The target is aspartate kinase from Desulfobulbaceae, in a sequence that may be only one of its domains.

Target sequence: MDEHLPPPDDPRIDIGGIKFSPELVQYTCRQVSSADRSLSELLRQMAERRINLSFYCSGRDGELSRGTFCVAAADAVQVDRIFDGLSPDEAGANGQPWTGRVERITRIGTLTIFPHRRSPTLLGRVVASLAEAGIPIHSLCTSISALSVNIDFPLLDEAVAILGAVVDLPEHHSPFRPEFSITQIKR
Starting binder, which serves as the first baseline: SEEVEITIREEEVLDDDGDLIEAIIIMIVADKDVSNDTLMRVFQWIASRFPDADNVLVQLFRR

Folding the sequences together gives this model.
């Protein structure tokens, strides 16, 4: 019975930087037929209200779509109102209500990594490191230039420390630069 | 039992320079009770299937 872990001599992966989010709320719209219109209408109303997205990912499964996005926690009340105001006709041809197809997760943090290559090696190393630490992954999306992972907000600092073992960061990197933080609404 | 659905397709996407490239798009839909160990195995399987592929894009959704 092998008790030995794999050797830790995998080469570190160079990245350009890491960004962290403030506290977010994640919304997932699932199984919305023809409903690029419904998700598009939601996004249009959010833009009219100047609600910024800090994460957006959409996927297609045949004729059905899924969309996941995150907003600042302070904006979640307005987003909930937009969902409540969407008519059933905007949900699809049969007028099915879509409010039951939206999932909401509070206290989300987005970790964004700027990879040099669009290969699964970095992705696999990141996922394995988070899994070993017991950090649940709520959603994940890669683009051509970046990998973004949504985890529990209180675990962001731990996740960065864990990733420090598998990536090399530039010496000038500052994950908490004030100029790049999302402004919270204060009372 | 844990349920994971994986869809693999090829799409043309624009890179940062505005050039069209072919990307392998892997969409993963996992139930909320899917463990981190199962997700790790899924991503290890992806890495073994595409060990040197460029332009592999992945989307993970929970249901």
């Amino acid at each position: 019975m092998d008790e030995h872990l794999p050797p830790p001599d995998d080469p570190r992966i160079d990245i350009g930087g890491i960004k962290f989010s403030p506290e977010l709320v994640q919304y997932t719209c699932r199984q919305v037929s023809s409903a690029d219109r419904s998700l598009s209408e939601l996004l249009r109303q959010m833009a009219e209200r100047r609600i910024n997205l800090s994460f957006y990912c959409s996927g297609r499964d045949g004729e059905l779509s899924r969309g996941t996005f995150c907003v600042a926690a302070a904006d979640a009340v307005q987003v909930d109102r937009i969902f409540d105001g969407l008519s059933p006709d905007e949900a699809g041809a049969n007028g099915q209500p879509w409010t039951g197809r939206v999932e909401r997760i509070t206290r989300i943090g987005t970790l964004t990594i700027f990879p040099h290559r669009r290969s699964p090696t970095l992705l696999g190393r990141v996922v394995a490191s988070l899994a070993e630490a017991g950090i649940p992954i709520h959603s994940l999306c890669t683009s051509i230039s970046a990998l973004s992972v949504n985890i529990d907000f209180p675990l962001l600092d731990e996740a960065v420390a864990i990733l420090g073992a598998v990536v090399d960061l530039p010496e000038h990197h500052s994950p908490f630069r004030p100029e790049f933080s999302i402004t919270q609404i204060k009372r | 039992s844990e349920e994971v659905e994986i869809t693999i397709r090829e799409e043309e996407v624009l890179d940062d320079d505005g050039d069209l490239i072919e990307a392998i798009i892997i969409m993963i839909v996992a139930d909320k009770d899917v463990s981190n160990d199962t997700l790790m195995r899924v991503f290890q399987w992806i890495a073994s299937r595409f060990p040197d592929a460029d332009n592999v894009l992945v989307q993970l959704f929970r249901r």

The structures and the effects on binding described here are all computed, with the interface as the basis for judging each design; none of it is measured.

The first variant makes three replacements in the binder: F43->Q in helix 1, and V58->Y and Q59->V in strand 3. In the baseline, F43 sits against the target's L123 and V127. V58 rests on L123 and L140 while its backbone hydrogen-bonds with T142. Q59 lies against C57, and its side chain hydrogen-bonds to the backbone of S58. This variant is expected to be a much weaker binder, so the baseline stands. The model offers no reliable placement for the new side chains. Polar Q43 probably suits greasy L123 and V127 poorly, but three changes arrive together and none can be singled out.

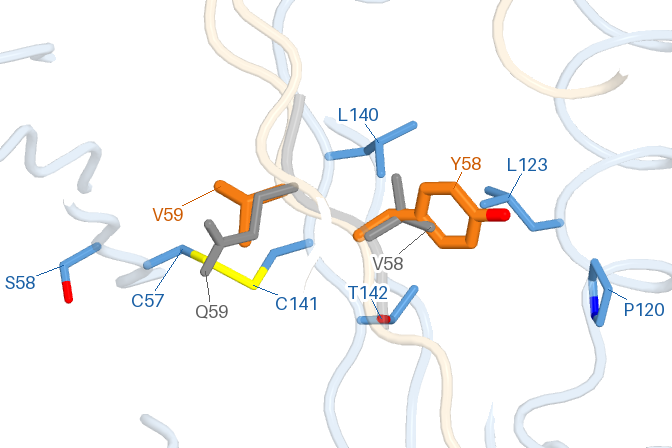
V58->Y and Q59->V near the target's C57, S58, L123 and T142, with the old side chains in gray, the new ones in orange and the target's residues in blue. Here and below, any dashes link polar atoms that lie close in one sampled model; the text counts only contacts that most of the models share.

Next come D15->Y in strand 1, A47->W in helix 1 and V56->E in strand 3. D15 only grazes the target's I144, A47 lightly touches P120, and V56 rests firmly on P120. Predicted affinity decreases, and the baseline is unchanged. The new contacts cannot be read with confidence. One plausible factor is E56, which would set a charge against hydrophobic P120, though the other two replacements may contribute.

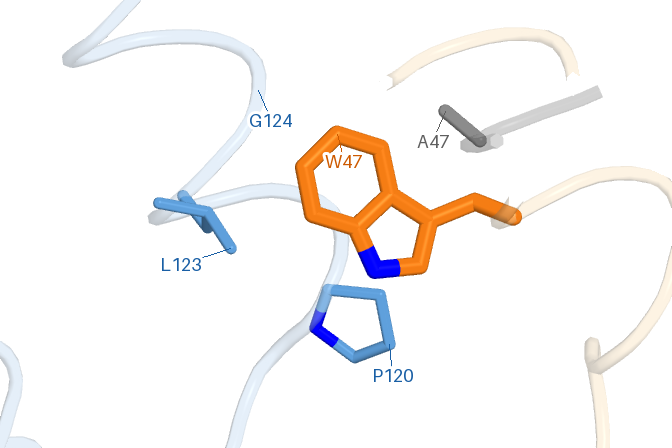
A47->W beside the target's P120, L123 and G124.

Now a single replacement, N36->I in helix 1. N36 sits against the target's A131, and its side chain hydrogen-bonds to the backbone of I135. The variant is predicted to bind more tightly than the baseline and takes its place, so I36 is carried forward. I36 touches A131 and I137, and the hydrogen bond to I135 is gone. Elsewhere, the binder's I21 loses its contact with I144, and E5 no longer sits close to the like-charged D61. The likely reason is that a hydrophobic side chain suits A131 and I137 better than a polar one.

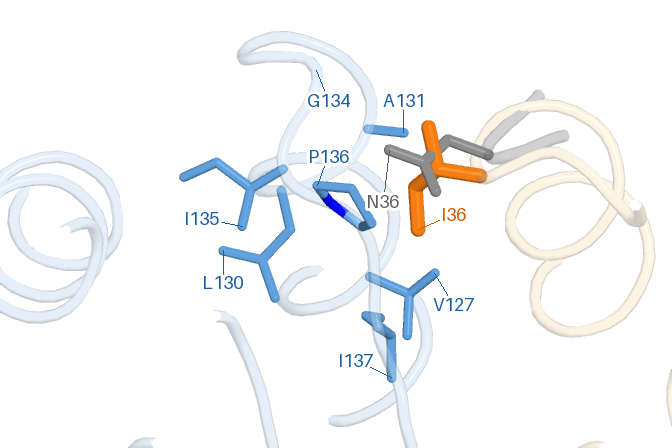
N36->I near the target's A131, I135, P136 and I137.

Three strand 3 residues change in the following variant: Q59->E, L60->M and R62->Y. Q59 holds its place on C57 and its hydrogen bond to the backbone of S58. L60 packs against L140 and pairs with it backbone to backbone. R62 lies on H138, its side chain hydrogen-bonding to the backbone of I137. Predicted affinity falls sharply, and the baseline remains. The positions of the new side chains are too uncertain to interpret. Y62 lacks arginine's charge and E59 brings a negative one, but the cause cannot be assigned.

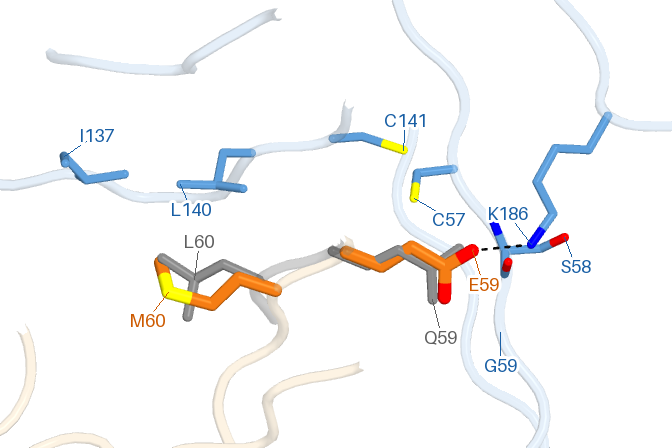
Q59->E and L60->M near the target's C57, S58, L140 and C141.

The next replacements are D37->V and A47->F in helix 1, and R63->W in strand 3. D37 brushes the target's A131, A47 sits against P120, and R63 lies close to R66, which carries the same charge. This is expected to be a much weaker binder, and the baseline is kept. Removing the like charge at position 63 does not bring a predicted gain in this combination. With no dependable pose for the new residues, the contacts leave the result unexplained.

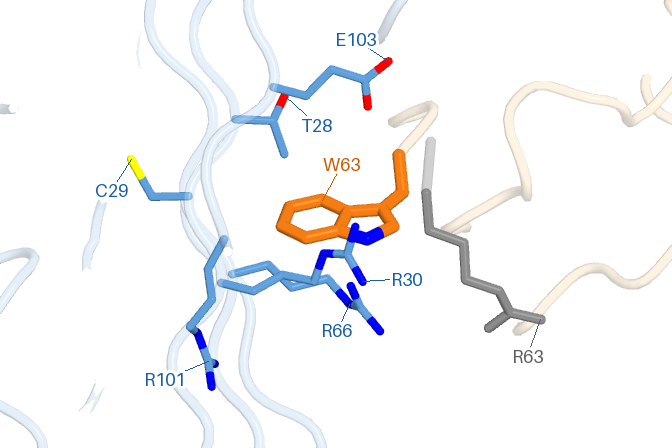
R63->W near the target's R30, R66 and E103, with the variant laid onto the earlier design's pose.

Another variant combines M27->Y in strand 2, L39->Y in helix 1 and N55->Q in a loop. M27 covers the target's G59, R60 and D61. L39 lightly touches V127 and I137, and N55 does the same with R118. The variant is predicted to bind far more weakly, so nothing is carried forward. No new contact is modelled with confidence. Y39 would bring a polar hydroxyl group near hydrophobic V127 and I137, which may be part of the story.

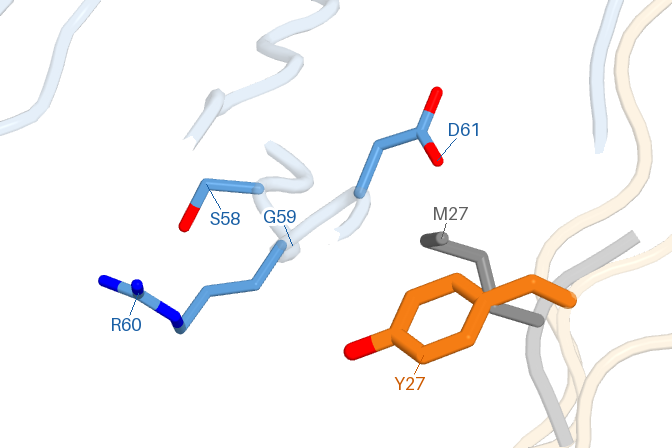
M27->Y beside the target's S58, G59, R60 and D61.

Q59->L is tried alone. The baseline's Q59 still rests on C57 and hydrogen-bonds through its side chain to the backbone of S58. With leucine there, the design is expected to be a weaker binder, and Q59 stays. L59 touches C57, C141 and I185 but cannot make the hydrogen bond to S58. V56 also loses its backbone pairing with R118, and L57 its contact with R118, while P51's backbone gains a hydrogen bond to T121. E5 again sits near D61. Since this is the only replacement, the drop belongs to it; the lost polar contact at S58 probably outweighs the added hydrophobic ones.

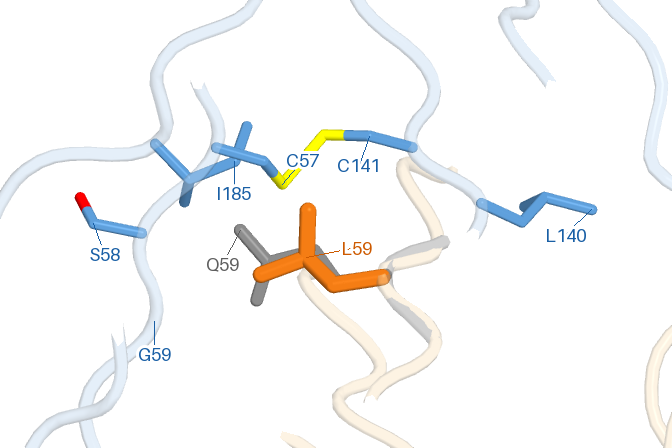
Q59->L near the target's C57, S58, C141 and I185.

T7->E in strand 1, M40->Y in helix 1 and F61->M in strand 3 come together. T7 hydrogen-bonds to the target's D61, M40 sits on A128 and A131, and F61 spreads over C57, S58, G59, R66 and T68. Predicted affinity drops by a large margin, leaving the baseline in place. The new side chains have no trustworthy positions. E7 would place a negative charge near negative D61, a likely penalty, but its share cannot be separated from the others.

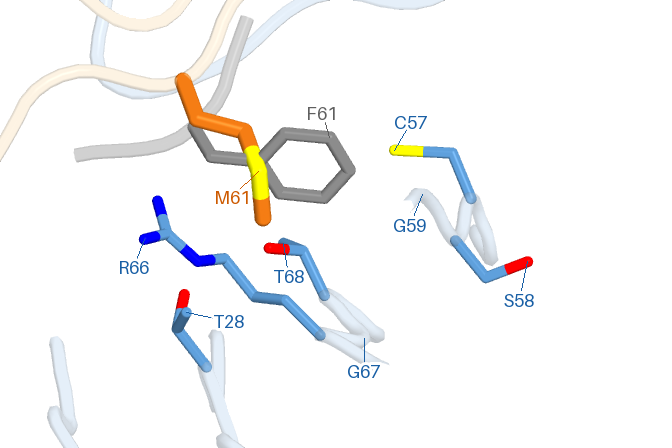
F61->M near the target's C57, G59, R66 and T68.

The following variant has I36->F in helix 1, P51->S in a loop and V56->A in strand 3. I36 rests on the target's A131 and I137, and P51 touches T121 only lightly. V56 covers P120 and pairs with R118 through its backbone. The result is a much weaker predicted binder, and the baseline holds. Its new contacts are not resolved. A56 has less side chain to cover P120, which may matter, though it is one change of three.

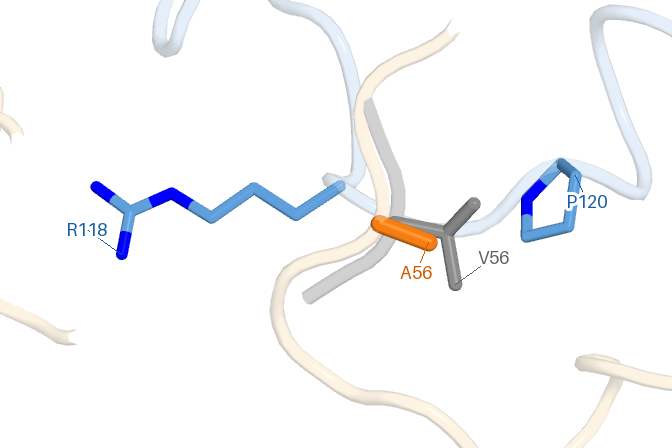
V56->A beside the target's R118 and P120.

M27->L in strand 2 is next combined with I36->N and Q44->E in helix 1. M27 lies over the target's G59, R60 and D61, I36 sits on A131 and I137, and Q44 has no steady contact. The variant is expected to bind far more weakly, so I36 remains in the baseline. The modelled poses are again too uncertain to compare. I36->N undoes a replacement that was favorable by itself, so polarity at this spot is a reasonable suspect, not a proven one.

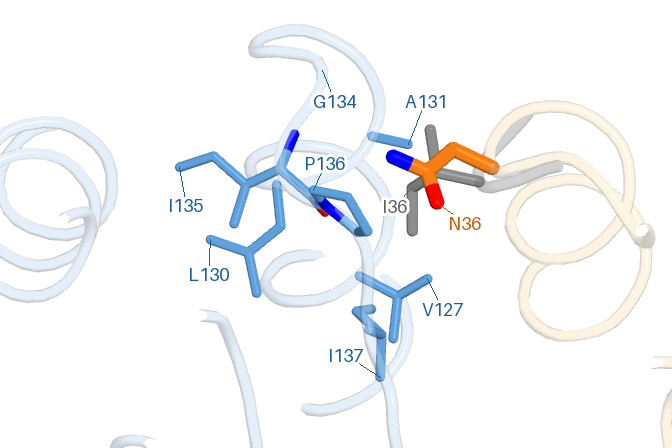
I36->N near the target's A131, G134, I135 and I137.

Next are E5->K in strand 1, I36->L in helix 1 and Q59->K in strand 3. E5 has no steady contact in this baseline, I36 rests on A131 and I137, and Q59 keeps its contacts with C57 and the backbone of S58. Predicted affinity increases, and all three replacements pass into the new baseline. K5 now forms a salt bridge with D61. L36 touches A131, G134, I135 and P136, while K59 preserves both of Q59's contacts. V13 loses its contact with I144. Opposite charges at K5 and D61 offer a likely reason, but the gain belongs to the set.

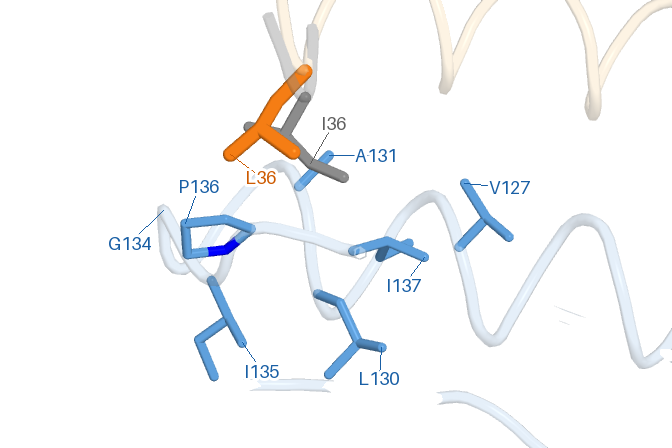
I36->L near the target's A131, G134, I135 and P136.

D16->E in a loop now joins M40->K and S48->R in helix 1. D16 hydrogen-bonds to the target's S145, M40 sits on A128 and A131, and S48 touches nothing steadily. The trio is predicted to bind more tightly, and all of it is carried forward. K40 rests on A128 and forms a salt bridge with E132. E16 lies against S145 without the hydrogen bond, R48 still has no steady contact, and K32 now also rests against E103. The new attraction between K40 and E132 is the most visible candidate for the gain.

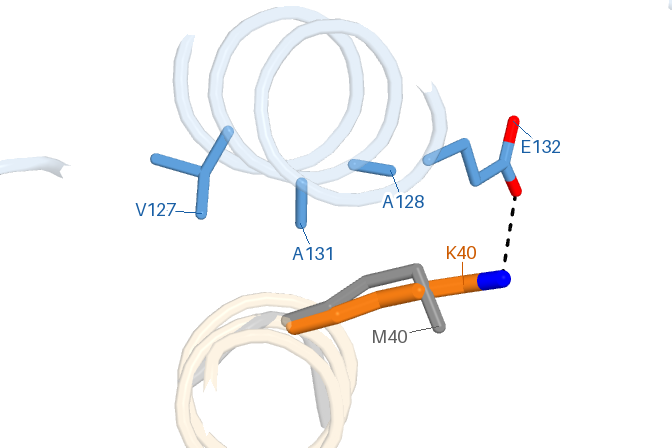
M40->K near the target's A128, A131 and E132.

The next variant contains K5->E in strand 1, with L36->N and I46->K in helix 1. K5 holds its salt bridge with D61, L36 covers A131, G134, I135 and P136, and I46 grazes P120. This is expected to be a much weaker binder, so the baseline keeps K5, L36 and I46. E5 sits close to like-charged D61. N36 touches A131 and hydrogen-bonds to the backbone of I135, and K46 has no steady contact. F50 loses its hold on P120 and P51's backbone its hydrogen bond to T121, while A53 gains P120. Turning attraction at D61 into repulsion probably contributes.

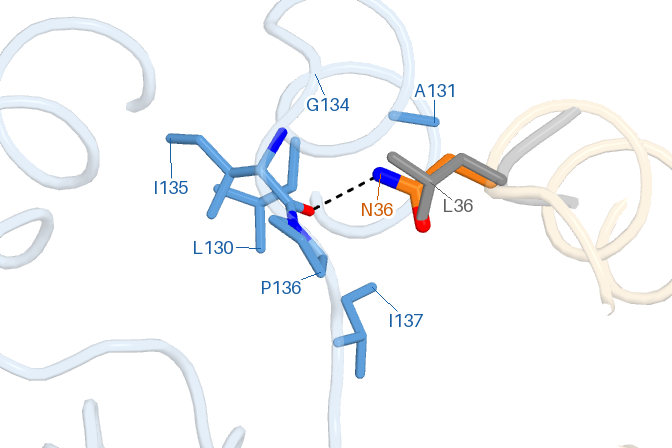
L36->N near the target's A131, G134, I135 and P136.

V29->D in strand 2, K40->V in helix 1 and L60->M in strand 3 follow. V29 rests on the target's R66, K40 on A128 with its salt bridge to E132, and L60 on L140, with backbone pairing. Predicted affinity falls steeply, and the baseline stands. D29 does gain a salt bridge with R66, and M60 touches I137, S139 and L140 with its pairing intact. V40, however, contacts V127 and A128 and has no charge to offer E132. That lost attraction is a likely factor, alongside the loss of F50's contact with P120.

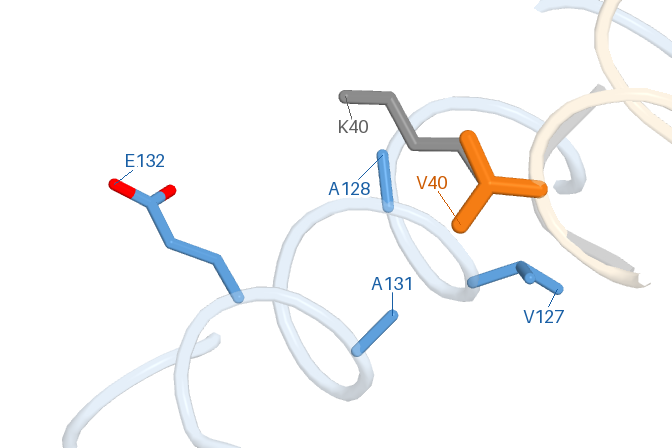
K40->V near the target's V127, A128 and E132.

I21->E in strand 2, L36->V in helix 1 and F50->V in a loop are now combined. I21 sits on the target's I144, L36 on A131, G134, I135 and P136, and F50 on P120. The variant is predicted to bind much more weakly and is set aside. E21 only skims I144, V36 keeps A131 and P136 alone, and V50 barely reaches P120. D52 gains hydrogen bonds to T121, while P51's backbone loses its own. Reduced hydrophobic contact at all three sites is the likely reason, with no way to divide the effect among them.

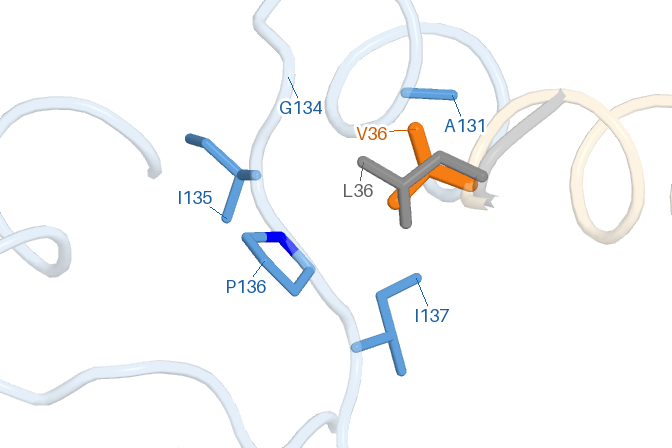
L36->V near the target's A131, G134, I135 and P136.

L36->F and K40->R in helix 1 arrive with D54->N in a loop. L36 has its four contacts, K40 its salt bridge with E132, and D54 a light touch on R118. Predicted affinity again decreases by a large margin, so the baseline does not move. F36 touches the same four residues as L36, so contacts alone show no fault there. R40 rests on A128 but loses the salt bridge, despite keeping its positive charge. N54 touches R117 and R118 lightly, and F50 loses P120. The missing bridge to E132 is a plausible contributor.

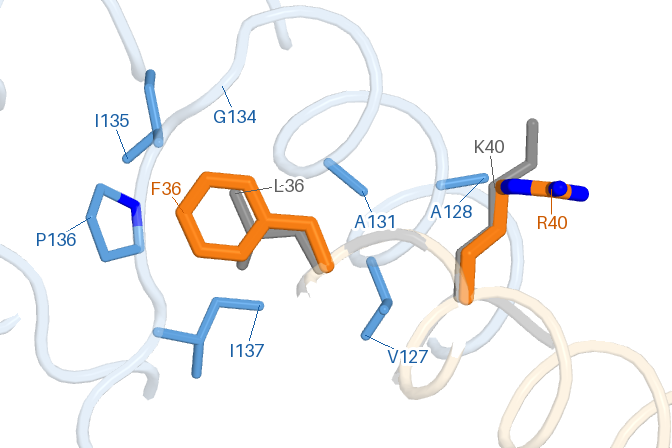
L36->F and K40->R near the target's A128, A131, E132 and P136.

F43->Y in helix 1, D54->E in a loop and L57->G in strand 3 form another variant. F43 sits on the target's L123, V127 and L140, D54 grazes R118, and L57 rests on S143 and I144. It is expected to be a far weaker binder, and the baseline remains. Y43 keeps L123 and V127 but not L140, E54 lightly touches R117 and R118, and G57 only brushes T142. Glycine has no side chain with which to cover I144, a likely part of the loss.

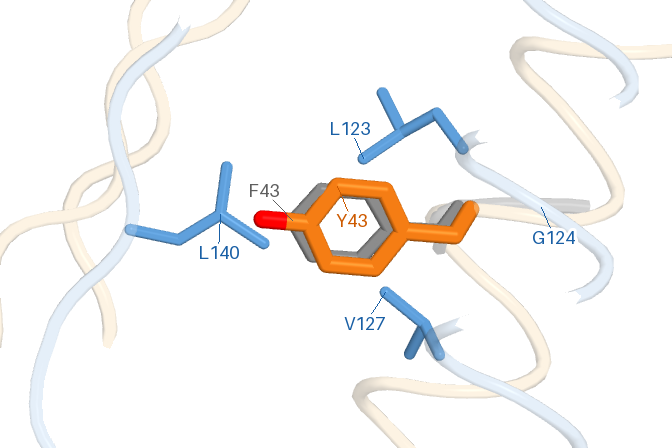
F43->Y near the target's L123, V127 and L140.

F61->Y in strand 3 is tested alone. F61 lies across the target's C57, S58, G59, R66 and T68. The variant is predicted to bind more weakly, and F61 is retained. Y61 hydrogen-bonds through its side chain to the backbone of C57 and G59 and still rests on R66 and T68, while K32 loses its packing against E103. Here the drop can be assigned to one replacement: the new hydrogen bonds apparently do not repay the hydrophobic contact given up.

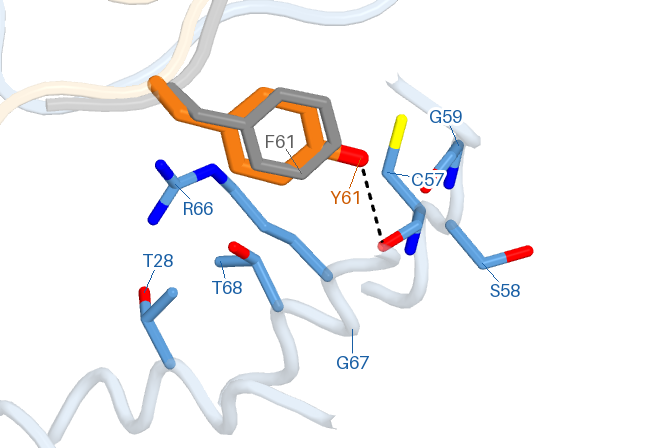
F61->Y near the target's C57, G59, R66 and T68.

The best design overall is therefore the baseline set when E16, K40 and R48 joined K5, L36 and K59. It is expected to be a much stronger binder than the starting design.

Final binder: SEEVKITIREEEVLDEDGDLIEAIIIMIVADKDVSLDTLKRVFQWIARRFPDADNVLVKLFRR

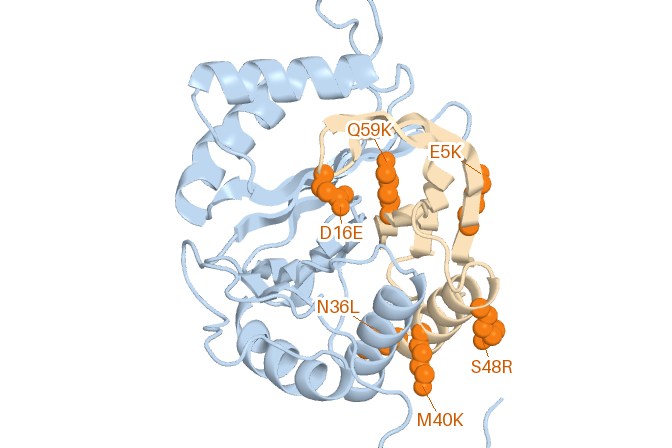
The whole final complex, with the target in pale blue, the binder in pale orange and the side chains that differ from the start as orange spheres.

Taken together, the predictions favor a binder that matches hydrophobic patches with hydrophobic side chains and the target's acidic residues with lysine. Position 36 faces A131 and the loop from G134 to I137. Isoleucine is favored over asparagine there when tested alone, and leucine appears in the best design; asparagine, valine and phenylalanine occur only in weaker combinations. F43, V56, L57, V58 and L60 cover hydrophobic or mixed surface around P120, L123, L140 and I144, and the polar, charged or shortened replacements tried among them all sit in weaker sets. F61 has firmer support, since tyrosine alone lowers predicted affinity.

Lysine at 5 pairs with D61, and lysine at 40 with E132. Both arrive in favorable sets, and losing either pairing coincides with a weaker prediction; even arginine at 40 does not keep the bridge. Position 59 wants a polar side chain that can reach the backbone of S58: glutamine and lysine do so, while leucine alone is unfavorable. What the predictions advise against is negative charge near D61, and trading a well-covered hydrophobic contact for a new polar one. Most of these lessons rest on grouped replacements, so they are best treated as leads to test one at a time.